Researcher: The target is 4a-hydroxytetrahydrobiopterin dehydratase from Trebonia sp.: MDKLTSQQVTAELGTTPGWDVADGQLTRTVTRKDFRDALLYVNAIGYLAEQANHHPDIAITSWNKVTLHLVTHSAGGLTAKDFALARQISELG

The starting nanobody, numbered sequentially, is: QVQLQESGGGLVQAGGSLRLSCAASGSSIRGLYVGWYRQAPGKQREFVAISDDEYAIYAGSVKGRFTISRDNAKNTVYLQMNSLEPEDTAVYYCNVNRGGNFYWGQGTQVTVSA

Predicted complex (target, then binder):
Amino acid sequence: MDKLTSQQVTAELGTTPGWDVADGQLTRTVTRKDFRDALLYVNAIGYLAEQANHHPDIAITSWNKVTLHLVTHSAGGLTAKDFALARQISELG
Amino acid sequence: QVQLQESGGGLVQAGGSLRLSCAASGSSIRGLYVGWYRQAPGKQREFVAISDDEYAIYAGSVKGRFTISRDNAKNTVYLQMNSLEPEDTAVYYCNVNRGGNFYWGQGTQVTVSA
Repeated sequence: MDKLTSQQVTAELGTTPGWDVADGQLTRTVTRKDFRDALLYVNAIGYLAEQANHHPDIAITSWNKVTLHLVTHSAGGLTAKDFALARQISELG
Repeated sequence: QVQLQESGGGLVQAGGSLRLSCAASGSSIRGLYVGWYRQAPGKQREFVAISDDEYAIYAGSVKGRFTISRDNAKNTVYLQMNSLEPEDTAVYYCNVNRGGNFYWGQGTQVTVSA
């Protein structure tokens, strides 16, 4: 999977609502209803990550905020894999 | 140590509804994450829904049409499927996650005809 150019990243972001790029990684923070809902959300993301064989960094902070980071370490940057998983995560409801 | 048995599948016309049941034994499902997954022929297993005792999260493709629920007293998980489409045709599996161990049922076939 090849590292995307800056132009390609911009194009991919246009179809990946709710995500930003920071420090070369795709990132999103989502506020959940409470800690239990945040844990359930992390579990749903976990299932998507295993299905994709591509795993975000996941953190719960401030008891109900879930922060996600995606990058393809083997490519040294963002790839189509990162954006595909980000879109699946955004579609969770 | 958890055993799961799905039921309620069948043949239904597009636009119809089905209610799937998943009876658990060997351990209580109270406080556990339970879910539904599906697998169409020749495809990988696909996430459908997950819940705890209070909240639920759905895949985008079923959101608004499917509802996961449970009856802890009967140790049973349900999936109400409304507005069914031919693309919902699959074997549906329930799942319980207990301490990072995933327990799966045998599956129940749902076939949606045009």

Modeller: All structures and binding effects here are computed, not measured.

Researcher: The first mutant changes F to N at position 102 in CDR3, where the ring rests on target Y47. Does it gain or lose affinity?

Modeller: Neither; predicted affinity is conserved, and F102 stays. The asparagine hydrogen-bonds to Y47, perhaps offsetting the lost packing.

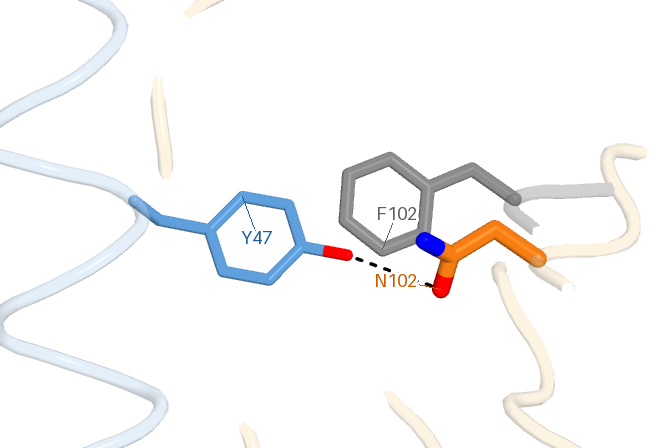
F to N at position 102 beside target Y47, with the old side chain gray, the new one orange and target residues blue. Here and below, any dashes link polar atoms that lie close in one sampled model; the discussion ignores those that don't recur across predictions.

Researcher: Take Y to R at position 33 in CDR1, with I to Q at 57 in CDR2. Y33 touches target L40 and N43; I57 touches L40, Y41, A44 and L92. What follows for binding?

Modeller: Greatly reduced predicted binding, with no reliable pose. Polar replacements may suit this largely hydrophobic surface poorly, but neither change can be singled out.

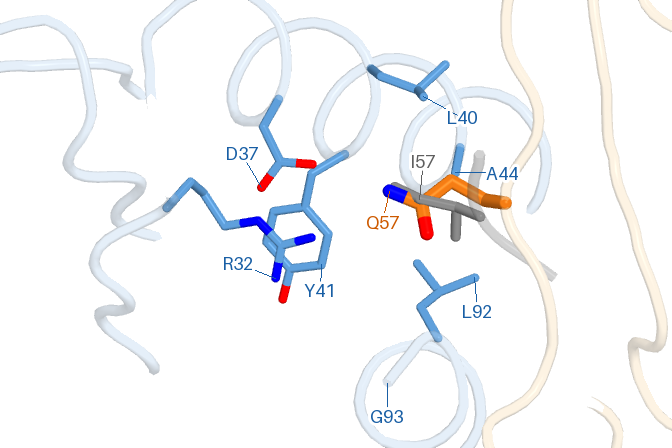
I to Q at position 57 near target L40, Y41, A44 and L92.

Researcher: Any benefit from S to N at position 51, a CDR2 residue that only grazes target L40?

Modeller: No predicted benefit, no harm, so S51 remains. Asparagine is just as peripheral.

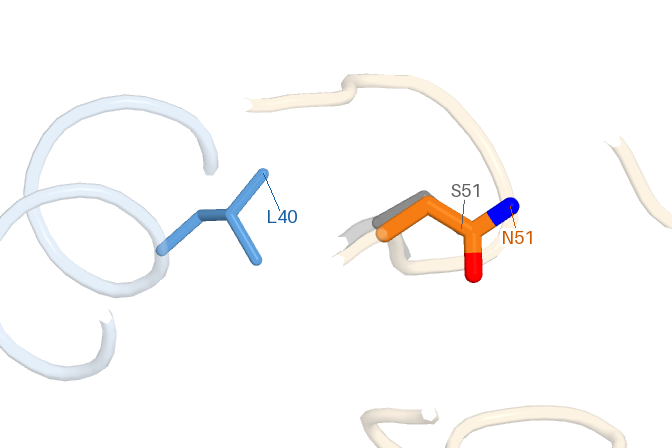
S to N at position 51 near target L40.

Researcher: In CDR3, N97 brushes target N43 and Y47. Does N to F at position 97 raise or lower affinity?

Modeller: It lowers predicted affinity, and the pose becomes uncertain. There may be too little room for a ring.

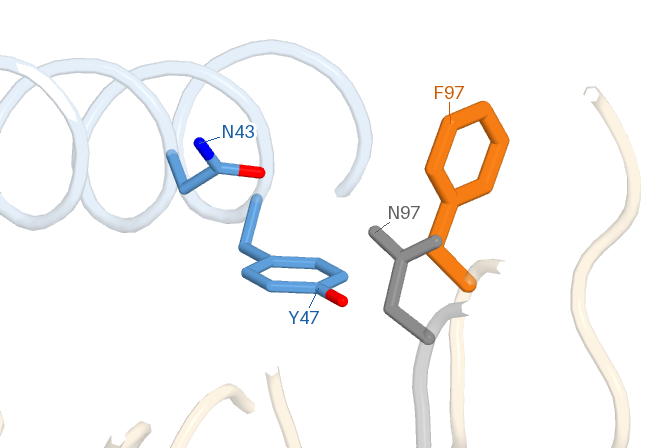
N to F at position 97 near target N43 and Y47.

Researcher: And the consequence of N to Y at position 97, beside the same residues?

Modeller: Sharply reduced predicted binding, again without a dependable pose. Both aromatics suggest that bulk is unwelcome, so N97 stays.

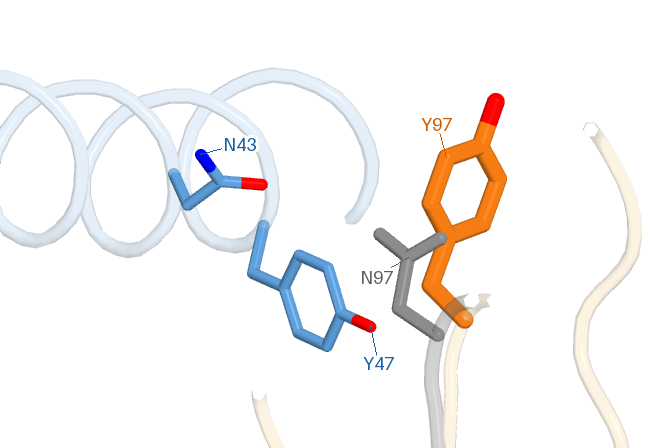
N to Y at position 97, overlaid on the earlier pose, near target N43 and Y47.

Researcher: In CDR2, Y55 lies against target K33, D34, R36 and D37, hydrogen-bonding to D34. Does Y to D at position 55 help?

Modeller: Yes, a predicted benefit, and this becomes the working design. Aspartate forms salt bridges with K33 and R36, which probably serves these positive charges better than a ring does.

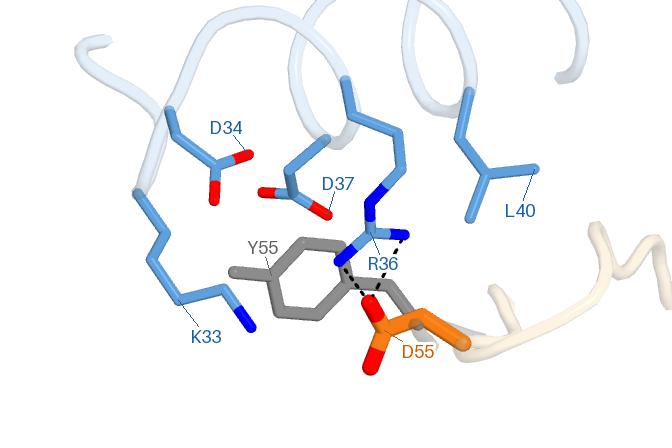
Y to D at position 55 among target K33, D34, R36 and D37.

Researcher: Next come I to L at position 57 and F to Y at 102. I57 covers target L40, Y41, A44 and L92, and F102 meets Y47. Gain or loss?

Modeller: A large predicted loss. Leucine keeps only L40 and Y41, while tyrosine touches target G46, Y47 and E50. The interface also rearranges: binder Y33 and Y37 gain contacts, but binder F47 leaves target Y47 and Q51. The nanobody may be sitting less snugly.

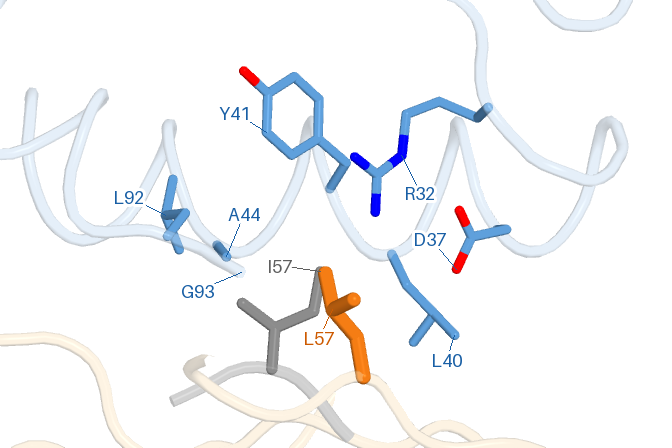
I to L at position 57 near target L40, Y41, A44 and L92.

Researcher: What does I to L at position 57 do alone, on that same patch?

Modeller: It reduces predicted binding, though less severely. A44 and L92 are lost again, with the same rearrangement, so isoleucine's branching seems to matter. Y102 apparently adds to the damage in the pair. Neither is kept.

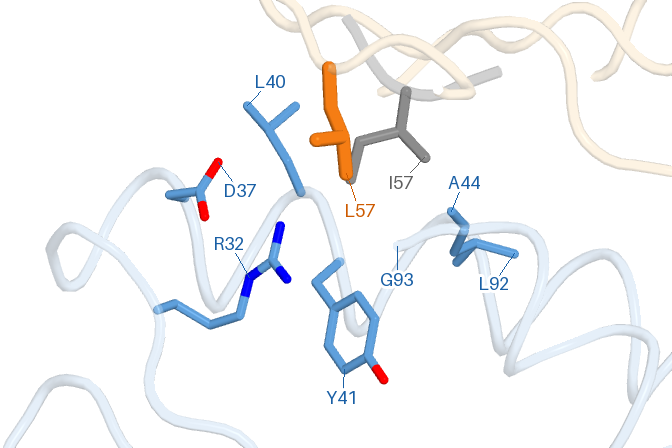
I to L at position 57 alone, near target L40, Y41, A44 and L92.

Researcher: Any benefit from Y to E at position 33 with N to G at 95? Y33 contacts target L40 and N43, and N95 in CDR3 hydrogen-bonds to Y47.

Modeller: Neither benefit nor harm is predicted, so the working design stands. Glutamate keeps both contacts and hydrogen-bonds to N43, while glycine makes no lasting contact. The effects may cancel.

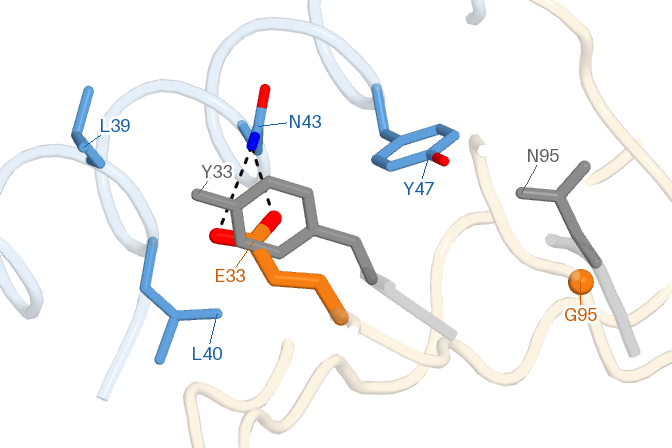
Y to E at position 33 and N to G at 95, near target L40, N43 and Y47.

Researcher: In CDR2, take D to E at position 52 and Y to L at 58. D52 pairs with target R36 and touches L40; Y58 hydrogen-bonds to G93, backbone to backbone. Does affinity rise or fall?

Modeller: It is predicted to fall. L58 keeps the backbone bond, and E52 keeps R36 but loses L40. Binder D53 picks up R36, while E54 loses it and D55 loses K33. Disturbed charge pairing is a plausible cause, though neither change is isolated.

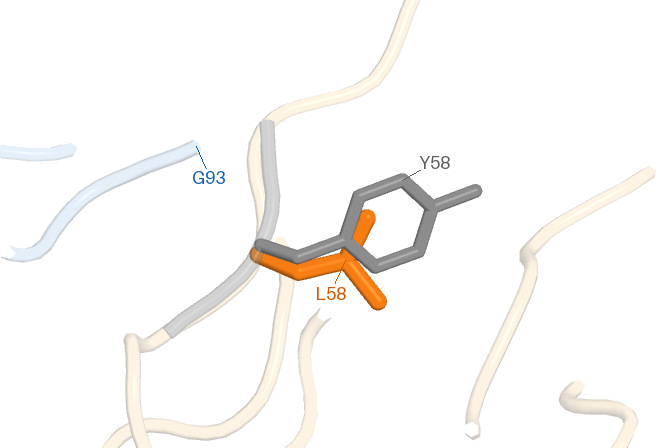
Y to L at position 58 beside target G93.

Researcher: Summarise the effect of D to L at position 55, where aspartate bridges target K33 and R36.

Modeller: Reduced predicted binding. Leucine lies against R36 and D37 but cannot form salt bridges. Like the original tyrosine, it suggests that packing is worth less here than negative charge. D55 stays.

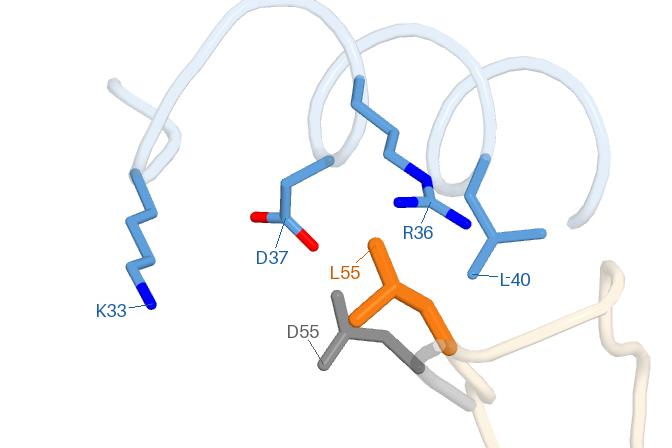
D to L at position 55 near target K33, R36 and D37.

Researcher: Is anything gained from Y to F at position 33, against target L40 and N43?

Modeller: No, it's a predicted liability. Phenylalanine keeps both and adds L39, so the contacts don't explain it. A polar tip may be useful, as the tolerated glutamate mutant also hints.

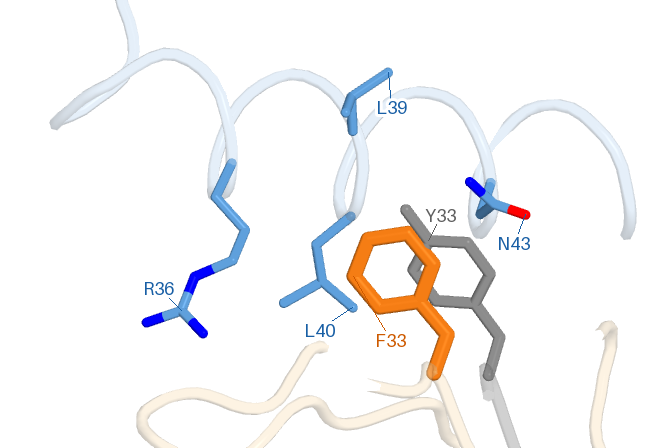
Y to F at position 33 near target L39, L40 and N43.

Researcher: In CDR2, A59 skims target E91 and L92. Does A to V at position 59 gain or lose affinity?

Modeller: It gains predicted affinity and joins the working design. Valine also brushes L48, while framework residues F47 and K63 settle against target A44 and G93. It may fill out the hydrophobic edge, but its light contacts leave that uncertain.

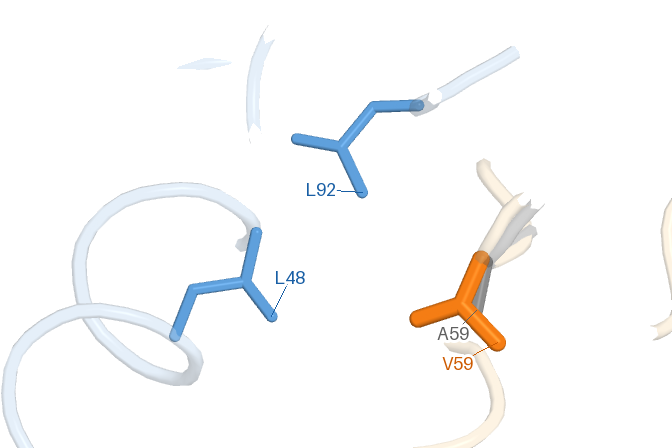
A to V at position 59 near target L48 and L92.

Researcher: What results from I to M at position 50 with Y to F at 58, both in CDR2? I50 touches target L40, N43, A44 and Y47; Y58 has its backbone bond to G93.

Modeller: Essentially unaltered predicted binding, and neither is adopted. Methionine loses A44, F58 keeps the bond, and binder I57 reaches G93. Most of the packing survives, which may be enough.

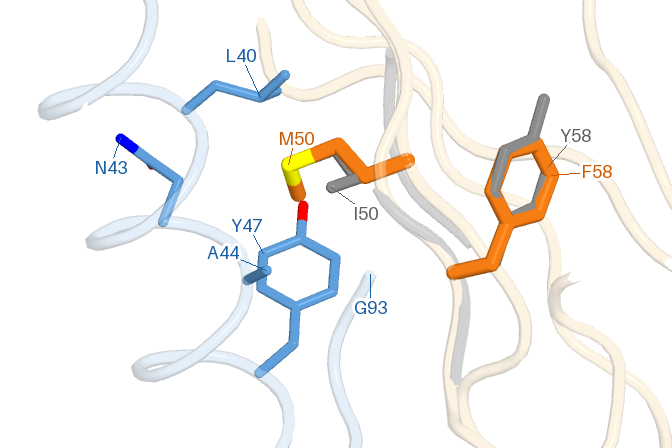
I to M at position 50 and Y to F at 58, near target L40, N43, A44, Y47 and G93.

Researcher: Any benefit from S to H at position 51, at the fringe of target L40, plus Y to M at 58, bonded to G93?

Modeller: None; the pair is predicted to hurt. Both contacts persist, and binder D52 gains a backbone hydrogen bond with R36, but I50 slips off target A44. The loop may shift, with either change responsible.

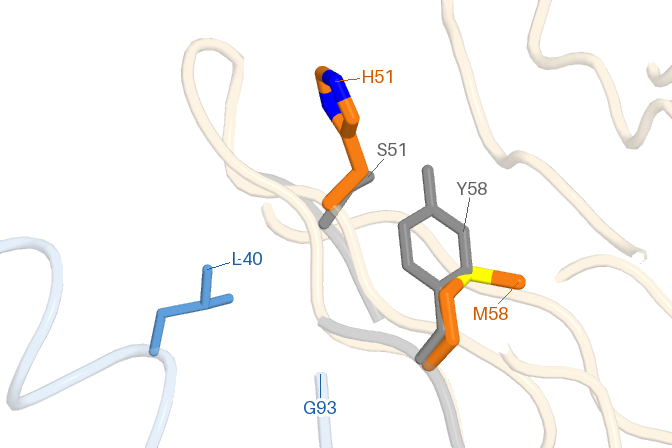
S to H at position 51 and Y to M at 58, near target L40 and G93.

Researcher: Consider Y to S at position 58, bonded to target G93, with F to E at 102, resting on Y47. Is affinity gained or lost?

Modeller: It is predicted to be gained, and both enter the working design. Serine keeps the backbone bond, which needs no ring. Glutamate makes no stable contact, but binder N97 now hydrogen-bonds to Y47. That bond may contribute, though the credit can't be divided between the changes.

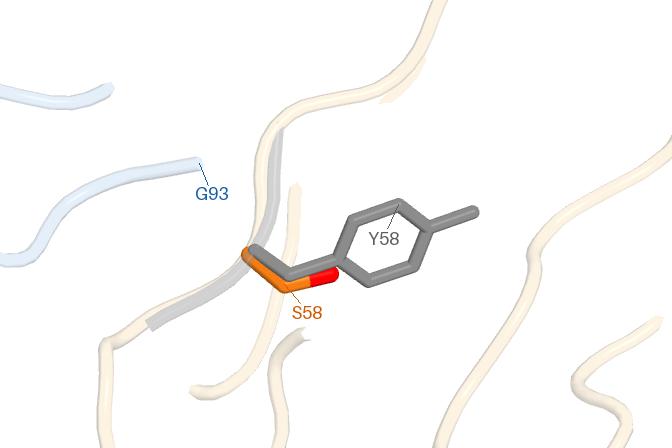
Y to S at position 58 beside target G93.

Researcher: What comes of Y to F at position 33, against target L40 and N43, with A to I at 56, a CDR2 residue grazing L40 and G93?

Modeller: Reduced predicted binding, so both are dropped. F33 adds R36 and L39, and I56 stays marginal. Binder G31 gains a backbone hydrogen bond with R36, but D52 loses its packing on L40 and E54 on R36. Since F33 alone is unfavorable, it probably contributes.

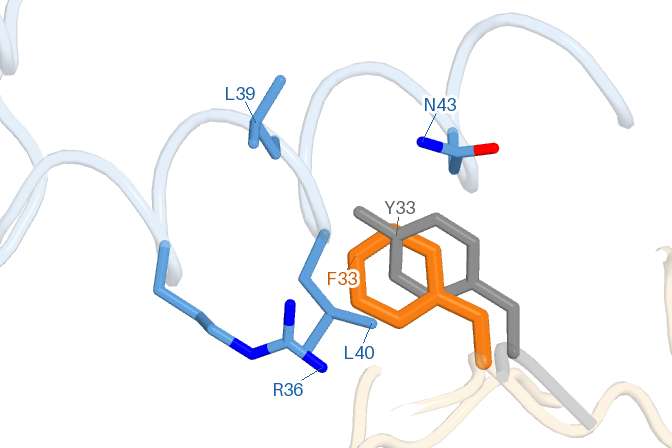
Y to F at position 33 near target R36, L39, L40 and N43.

Researcher: Which design comes out best overall?

Modeller: The one carrying D55, S58, V59 and E102, predicted to bind far better than the start, with a confidently modelled interface: QVQLQESGGGLVQAGGSLRLSCAASGSSIRGLYVGWYRQAPGKQREFVAISDDEDAISVGSVKGRFTISRDNAKNTVYLQMNSLEPEDTAVYYCNVNRGGNEYWGQGTQVTVSA

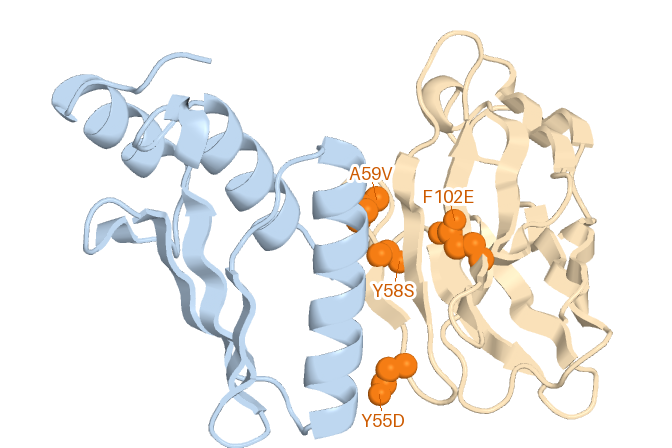
The final complex, with the target pale blue, the binder pale orange and side chains differing from the start as orange spheres.

Researcher: What does this target want from a binder?

Modeller: The predictions favor hydrophobic cover over target L40, Y41, A44, Y47, L48 and L92, supplied by binder I50, I57 and framework Y37 and F47, with V59 at the edge. Target K33 and R36 call for acidic partners: D55 pairs with both and E54 with R36, with D52 packed alongside. Binder Y33 suits target L40 and N43, and the compact, polar N97 suits target Y47. Position 58 holds target G93 through its backbone, so serine suffices, and position 102 can do without a ring.

The predictions argue against aromatics at 97, leucine at 55 or 57, and phenylalanine at 33.